# Mutating a minibinder against methyltransferase-like protein 9

Target, methyltransferase-like protein 9: MFSDCCRLLGRGSMFVFSHRQFTQLLDVDHSWKADLLLDIGAGDGAVTEVMDRHFRSVHVTEISPIMRRVLAGKGYEVLDAHKWMEKKELYDVISCLNVLDRCDCPLALLENMKNSLKIGTGRLILAMVLPVKQYVESGK

Starting minibinder, 80 residues: NYLRFTILLKLPGADDDDDDDDDDDDDYQFIMVIAITSSVDNKIFVKVVIKVIELFNKKAKKLAKMKVKKLFETEKIPVN

Predicted complex (target, then binder):
Amino acid sequence: MFSDCCRLLGRGSMFVFSHRQFTQLLDVDHSWKADLLLDIGAGDGAVTEVMDRHFRSVHVTEISPIMRRVLAGKGYEVLDAHKWMEKKELYDVISCLNVLDRCDCPLALLENMKNSLKIGTGRLILAMVLPVKQYVESGK
Amino acid sequence: NYLRFTILLKLPGADDDDDDDDDDDDDYQFIMVIAITSSVDNKIFVKVVIKVIELFNKKAKKLAKMKVKKLFETEKIPVN
């Protein structure tokens, strides 16, 4: 699938939410545990660290070679940006934080994330800076 | 329910010295955070996400024109 041309430059350290906001968003408490998180475009992992205590395993994607090493150093499994979507119905949570407005094929990315979520219980967390100027420019 | 919202937060980047040179609608940006459950099929899921983005984009534009600073500093997480 060609559609995941996400450019994640200089945005990974931007504040998105606190741990308290994360638990309120998912309507869970501090003891909640799940199996798998996928954090798309995780940057340096700062927001990934807000979430990771709740998951037995954390997968990330990131195109920057430097950031991929940082993420691996934090104990996350760094996936190939062109193969992660081959994993179907797998993730309890997928987070896509400040990525969708900056990728070439946002509709395809949404579909890929949906297909990789566990059926019925998987959840997508999406963050975007608004107002959006260009996310629909590609018509996708 | 499929959908929970969290917050439209005003992002840093608006000048605090905000002095009347009013091309600054671009300075009033917000971050939307939502969670959506995968219980619907792909076509509905994508359409719902797009509709939510459009709704909050319209709200963000309105709030930016009104320069609503105080409201966003107090609203952290909306829930259904």

The site centers on a target strand running from R123 to L130, which pairs with the binder's second strand through backbone hydrogen bonds. The binder's first helix lies against target L107, L110, K114, M128, L130 and P131, while its strands also reach target F15, V16, F17 and L25.

All structures and binding outcomes here come from a prediction model, not from measurement. Each variant is made from the running best and compared with it.

## 1. I34V

Binder I34, in the second strand, makes a backbone hydrogen bond with target L126 and rests against its side chain. The I34V variant is predicted to be about as able to bind the target as the starting design, which remains the running best. Valine keeps both interactions, so the extra carbon of isoleucine appears dispensable.

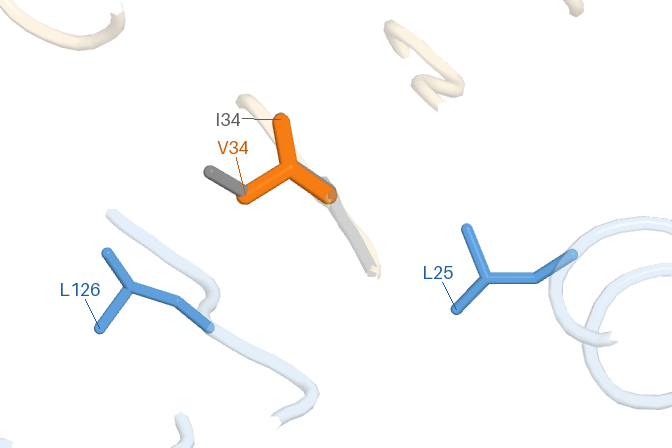
I34V beside target L25 and L126, with the old side chain in gray, the new one in orange and target residues in blue. Dashes in these pictures mark polar contacts in a single prediction; the text follows the consensus of the predictions, so the two can differ.

## 2. I34W

Here the same isoleucine against target L126 becomes a bulky aromatic residue. With I34W applied, binding is expected to stay flat, and the mutation is not kept. Tryptophan retains the L126 interactions and reaches target M128, but binder M32 loses its packing there. One contact may simply replace the other.

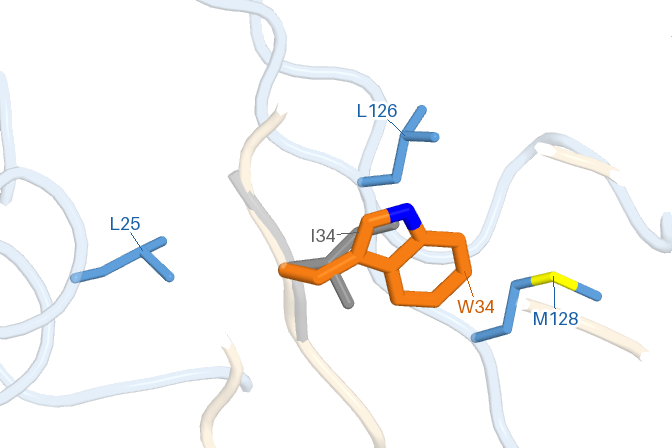
I34W with target L25, L126 and M128.

## 3. V33P

Binder V33, also in the second strand, touches target F17, L25 and A127. In the model, V33P seems not to matter for binding, so valine stays. Proline keeps only L25, while binder F30 gains packing on target L130 and binder F72 on target Q24. Proline lacks a backbone NH and usually suits strands poorly, but the new contacts may offset the losses.

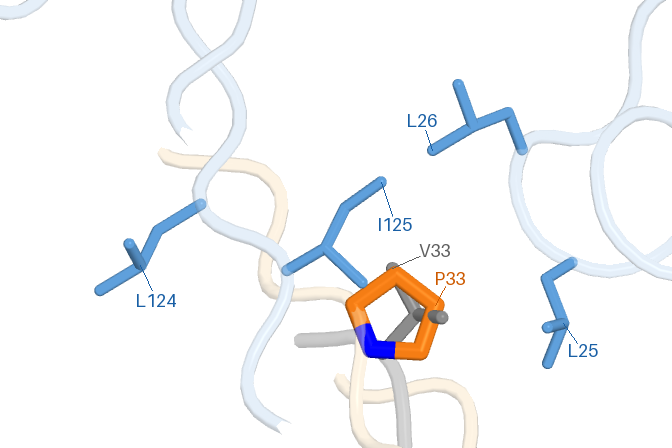
V33P with target L25, L26, L124 and I125, the old binder overlaid on the new pose.

## 4. V79S

Binder V79 sits in the C-terminal loop without steady target contact. V79S gives a predicted binder about as tight as the running best and is set aside. Serine makes no lasting contact either, as expected for a position away from the interface.

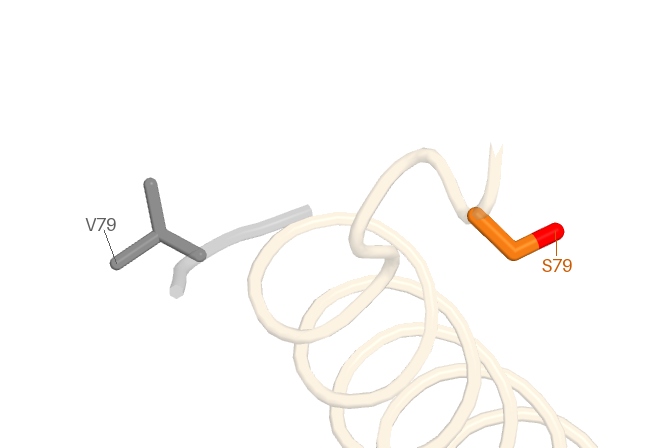
V79S, with the old binder overlaid on the new pose and no target residue near enough to draw.

## 5. L9V

Binder L9, in the first strand, leans on target F15. L9V is predicted to leave an equally good binder, and the running best is unchanged. The shorter valine has no steady target contact, suggesting that this hydrophobic touch contributes little.

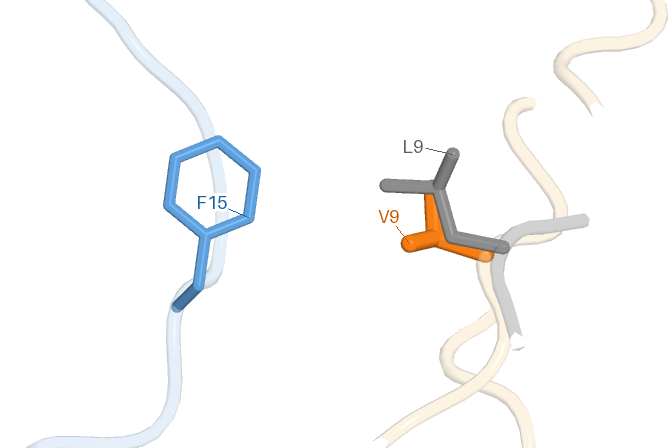
L9V near target F15.

## 6. F56M

Binder F56, in the first helix, only grazes target L130. The F56M variant is modelled as about equally able to bind and is not adopted. Methionine brushes L130 just as lightly, so the aromatic ring probably does little for the interface.

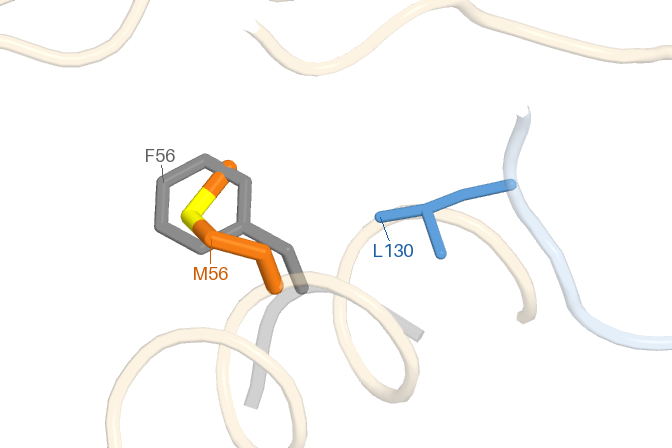
F56M near target L130.

## 7. I31Q

Binder I31, in the second strand, lies against target V16 and A127. With I31Q applied, predicted binding goes up, and this variant becomes the running best.

Glutamine keeps V16 but gives up A127. Elsewhere, binder F72 gains packing on target Q24, while binder N42 loses a hydrogen bond to target K114 and binder A60 leaves target P131. These contacts do not clearly explain the gain. Glutamine may suit the spot because its methylene groups can cover V16 while its polar tip tolerates water.

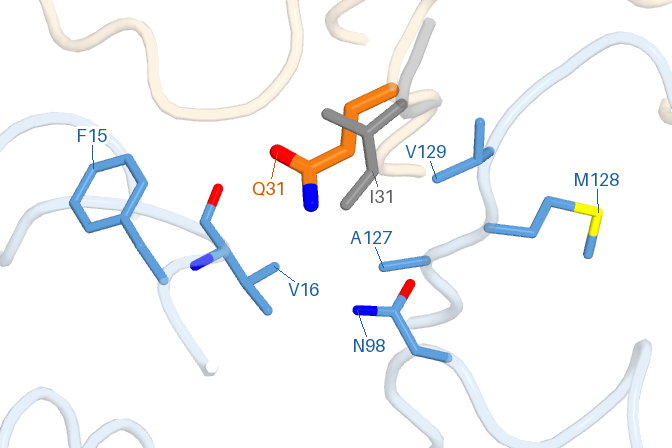
I31Q among target F15, V16, N98, A127, M128 and V129.

## 8. K61E

Binder K61, in the first helix, rests on target P131. In the prediction, K61E seems to hurt binding, so the design carrying only I31Q stays ahead.

Glutamate still touches P131. Binder T37 and S38 gain contacts with target R123, K114 and L117, but binder V46 loses target L107 and binder F72 loses target Q24. The charge reversal may shift how the binder sits, although the local contacts show no direct cause.

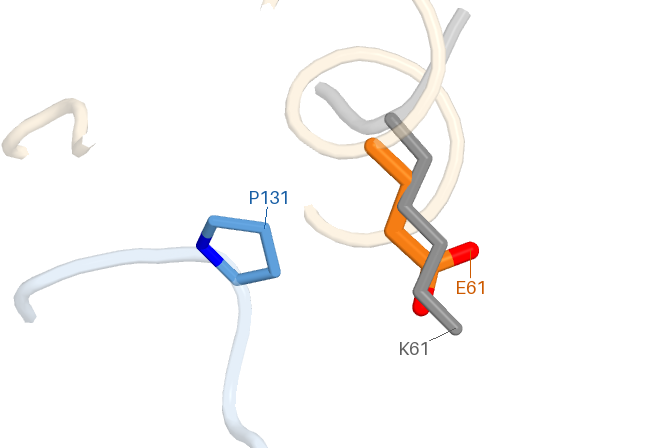
K61E beside target P131.

## 9. K10H

In the running best, binder K10 in the first strand hydrogen-bonds to the backbone of target V16 and lies along target Q21. K10H yields a looser predicted binder and is dropped. Histidine touches target F15 instead of either partner, and binder V46 loses target L107. The shorter, stiffer side chain probably cannot reproduce lysine's reach.

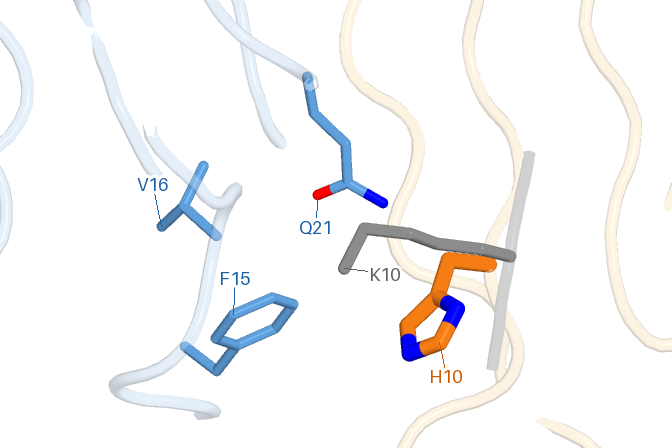
K10H with target F15, V16 and Q21.

## 10. I53H

Binder I53, in the first helix, packs against target M128. I53H leaves a weaker predicted binder, so isoleucine is retained.

Histidine touches both M128 and L130, and new contacts appear elsewhere, including a hydrogen bond from binder Q31 to target N98. However, binder V46 comes away from target L107 and L110. A polar ring likely fits this hydrophobic patch poorly and unsettles the helix.

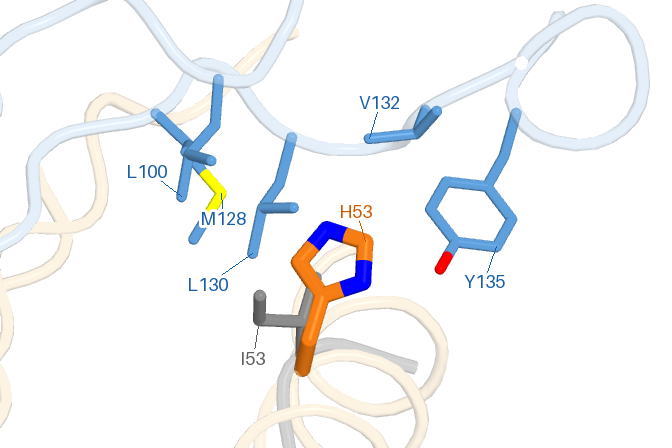
I53H among target L100, M128, L130, V132 and Y135.

## 11. V46I

In the running best, binder V46 in the first helix touches target L107, L110 and E111. The V46I variant is predicted to be less able to bind and is discarded. Isoleucine keeps only E111. Although it is more hydrophobic, its added bulk may stop it from settling against the leucines.

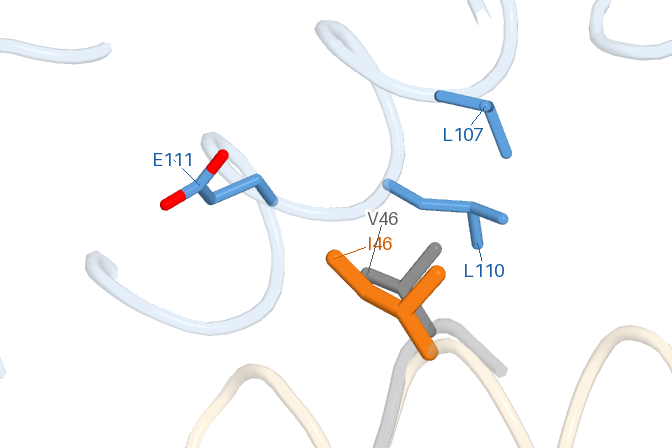
V46I with target L107, L110 and E111.

## 12. N57Y

Binder N57, farther along that helix, packs on target L130 and P131 and hydrogen-bonds to the backbone of target V132. With N57Y applied, predicted binding falls sharply, and asparagine stays.

Tyrosine preserves the packing but loses the hydrogen bond, and binder A60 loses its contact with L130. The compact amide probably anchors the helix in a way that a large ring cannot.

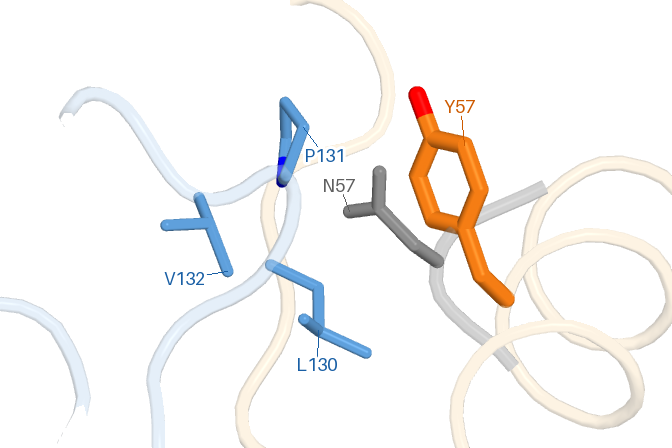
N57Y with target L130, P131 and V132.

## 13. V46E

This mutation puts an acid in place of the valine that touches target L107, L110 and E111. By prediction, V46E seems to hurt binding, and it is not carried forward.

Glutamate packs only on L107 and brings its negative charge close to E111. Binder I50 also loses L107, amid other gains and losses across the interface. Charge repulsion and a longer side chain are both plausible causes.

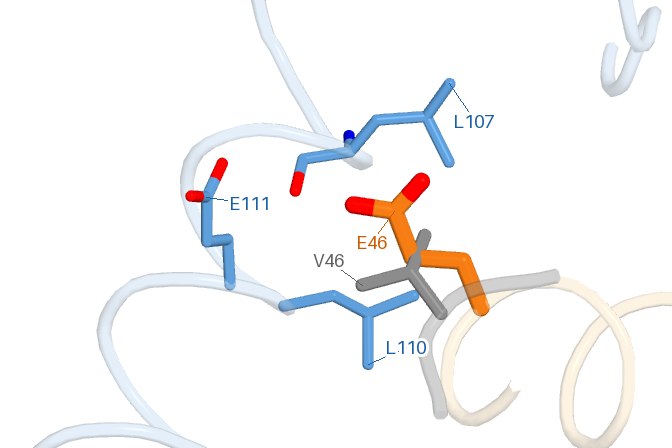
V46E with target L107, L110 and E111.

## 14. V46T

The same valine, against target L107, L110 and E111, now becomes threonine. V46T gives a predicted binder about as tight as the running best, which keeps its valine.

Threonine packs only on L110. It is nearly valine's shape, and of the replacements tried here it alone retains that contact. Small size and a fit against L110 therefore seem more important than hydrophobicity alone.

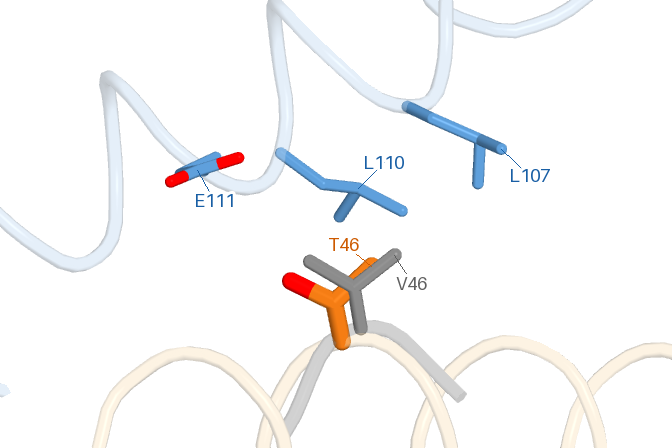
V46T with target L107, L110 and E111.

## 15. I53E

The binder isoleucine resting on target M128 is now replaced with an acid. I53E leaves a far weaker predicted binder and is rejected. The model cannot place this variant with confidence, so its contacts are unknown. Burying a charge is costly, and together with I53H the result suggests that this position needs a nonpolar side chain.

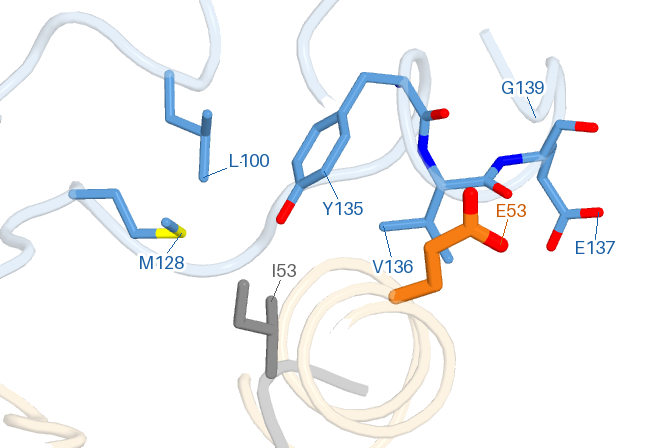
I53E overlaid on the earlier design's pose, with target L100, M128, Y135, V136, E137 and G139.

## 16. A60T

In the running best, binder A60 in the first helix touches target L130. The A60T variant is predicted to be better able to bind, making I31Q+A60T the running best.

Threonine keeps the L130 contact. Elsewhere, binder D16 gains a hydrogen bond to target S18, and binder I36 gains packing on target L124. The slightly larger side chain may fit more snugly against L130, though the benefit could also come from those distant adjustments.

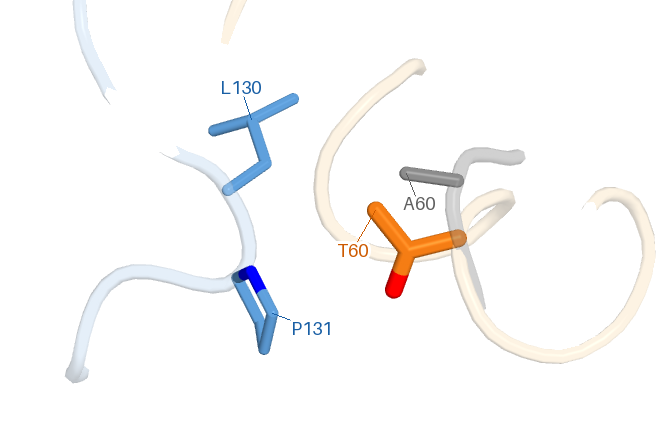
A60T beside target L130 and P131.

## 17. Q31N

Binder Q31 lies against target V16, and asparagine offers the same amide on a shorter chain. With Q31N applied, predicted binding goes down, so glutamine stays.

Asparagine loses V16 and only skims target M128 and V129. Binder Y28 gains target P131, but binder K10 loses its packing on target Q21, and binder D16 loses target S18 and R20. Polarity alone thus seems insufficient at position 31, and the length to reach V16 probably matters too.

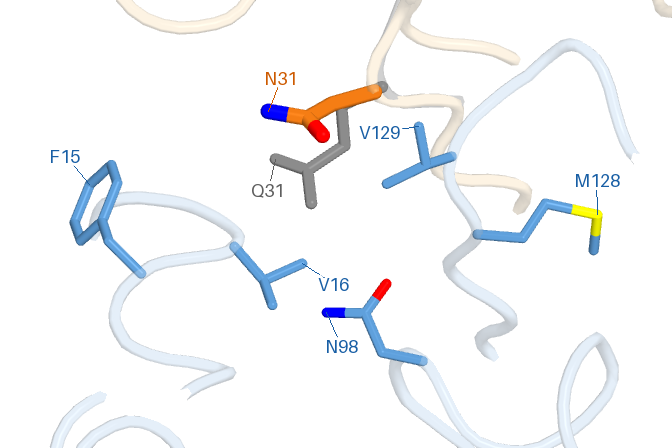
Q31N among target F15, V16, N98, M128 and V129.

## The resulting design

The best design overall is I31Q+A60T, with a confidently modelled interface and far better predicted binding than the start.

Final sequence: NYLRFTILLKLPGADDDDDDDDDDDDDYQFQMVIAITSSVDNKIFVKVVIKVIELFNKKTKKLAKMKVKKLFETEKIPVN

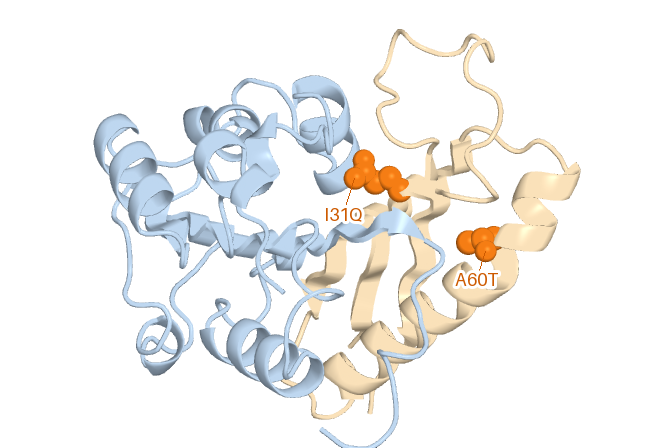
The whole final complex, with the target in pale blue, the binder in pale orange and the side chains that differ from the start as orange spheres.

## What this target wants from a binder

The predictions favor a strand paired with the target's own, with binder F30, M32, I34 and I36 making backbone hydrogen bonds to target L130, M128, L126 and L124. Position 34 accepts both smaller and larger hydrophobic side chains. At position 31, glutamine against target V16 is preferred to isoleucine or asparagine.

Along the binder's helix, the predictions favor a small, uncharged valine or threonine at 46 against target L110, and nonpolar isoleucine at 53 against target M128. They also favor asparagine at 57 bonding to the backbone of target V132, and threonine over alanine at 60 beside target L130. Lysine is preferred at 10, where it reaches the backbone of target V16, and at 61 beside target P131. The mutations tried at binder positions 9, 33, 56 and 79 make little predicted difference.

The changes to avoid, by these predictions, are acids at binder positions 46, 53 and 61, extra bulk at 46, and histidine at 10 or 53. Glutamate at 53 and tyrosine at 57 carry the largest predicted penalties.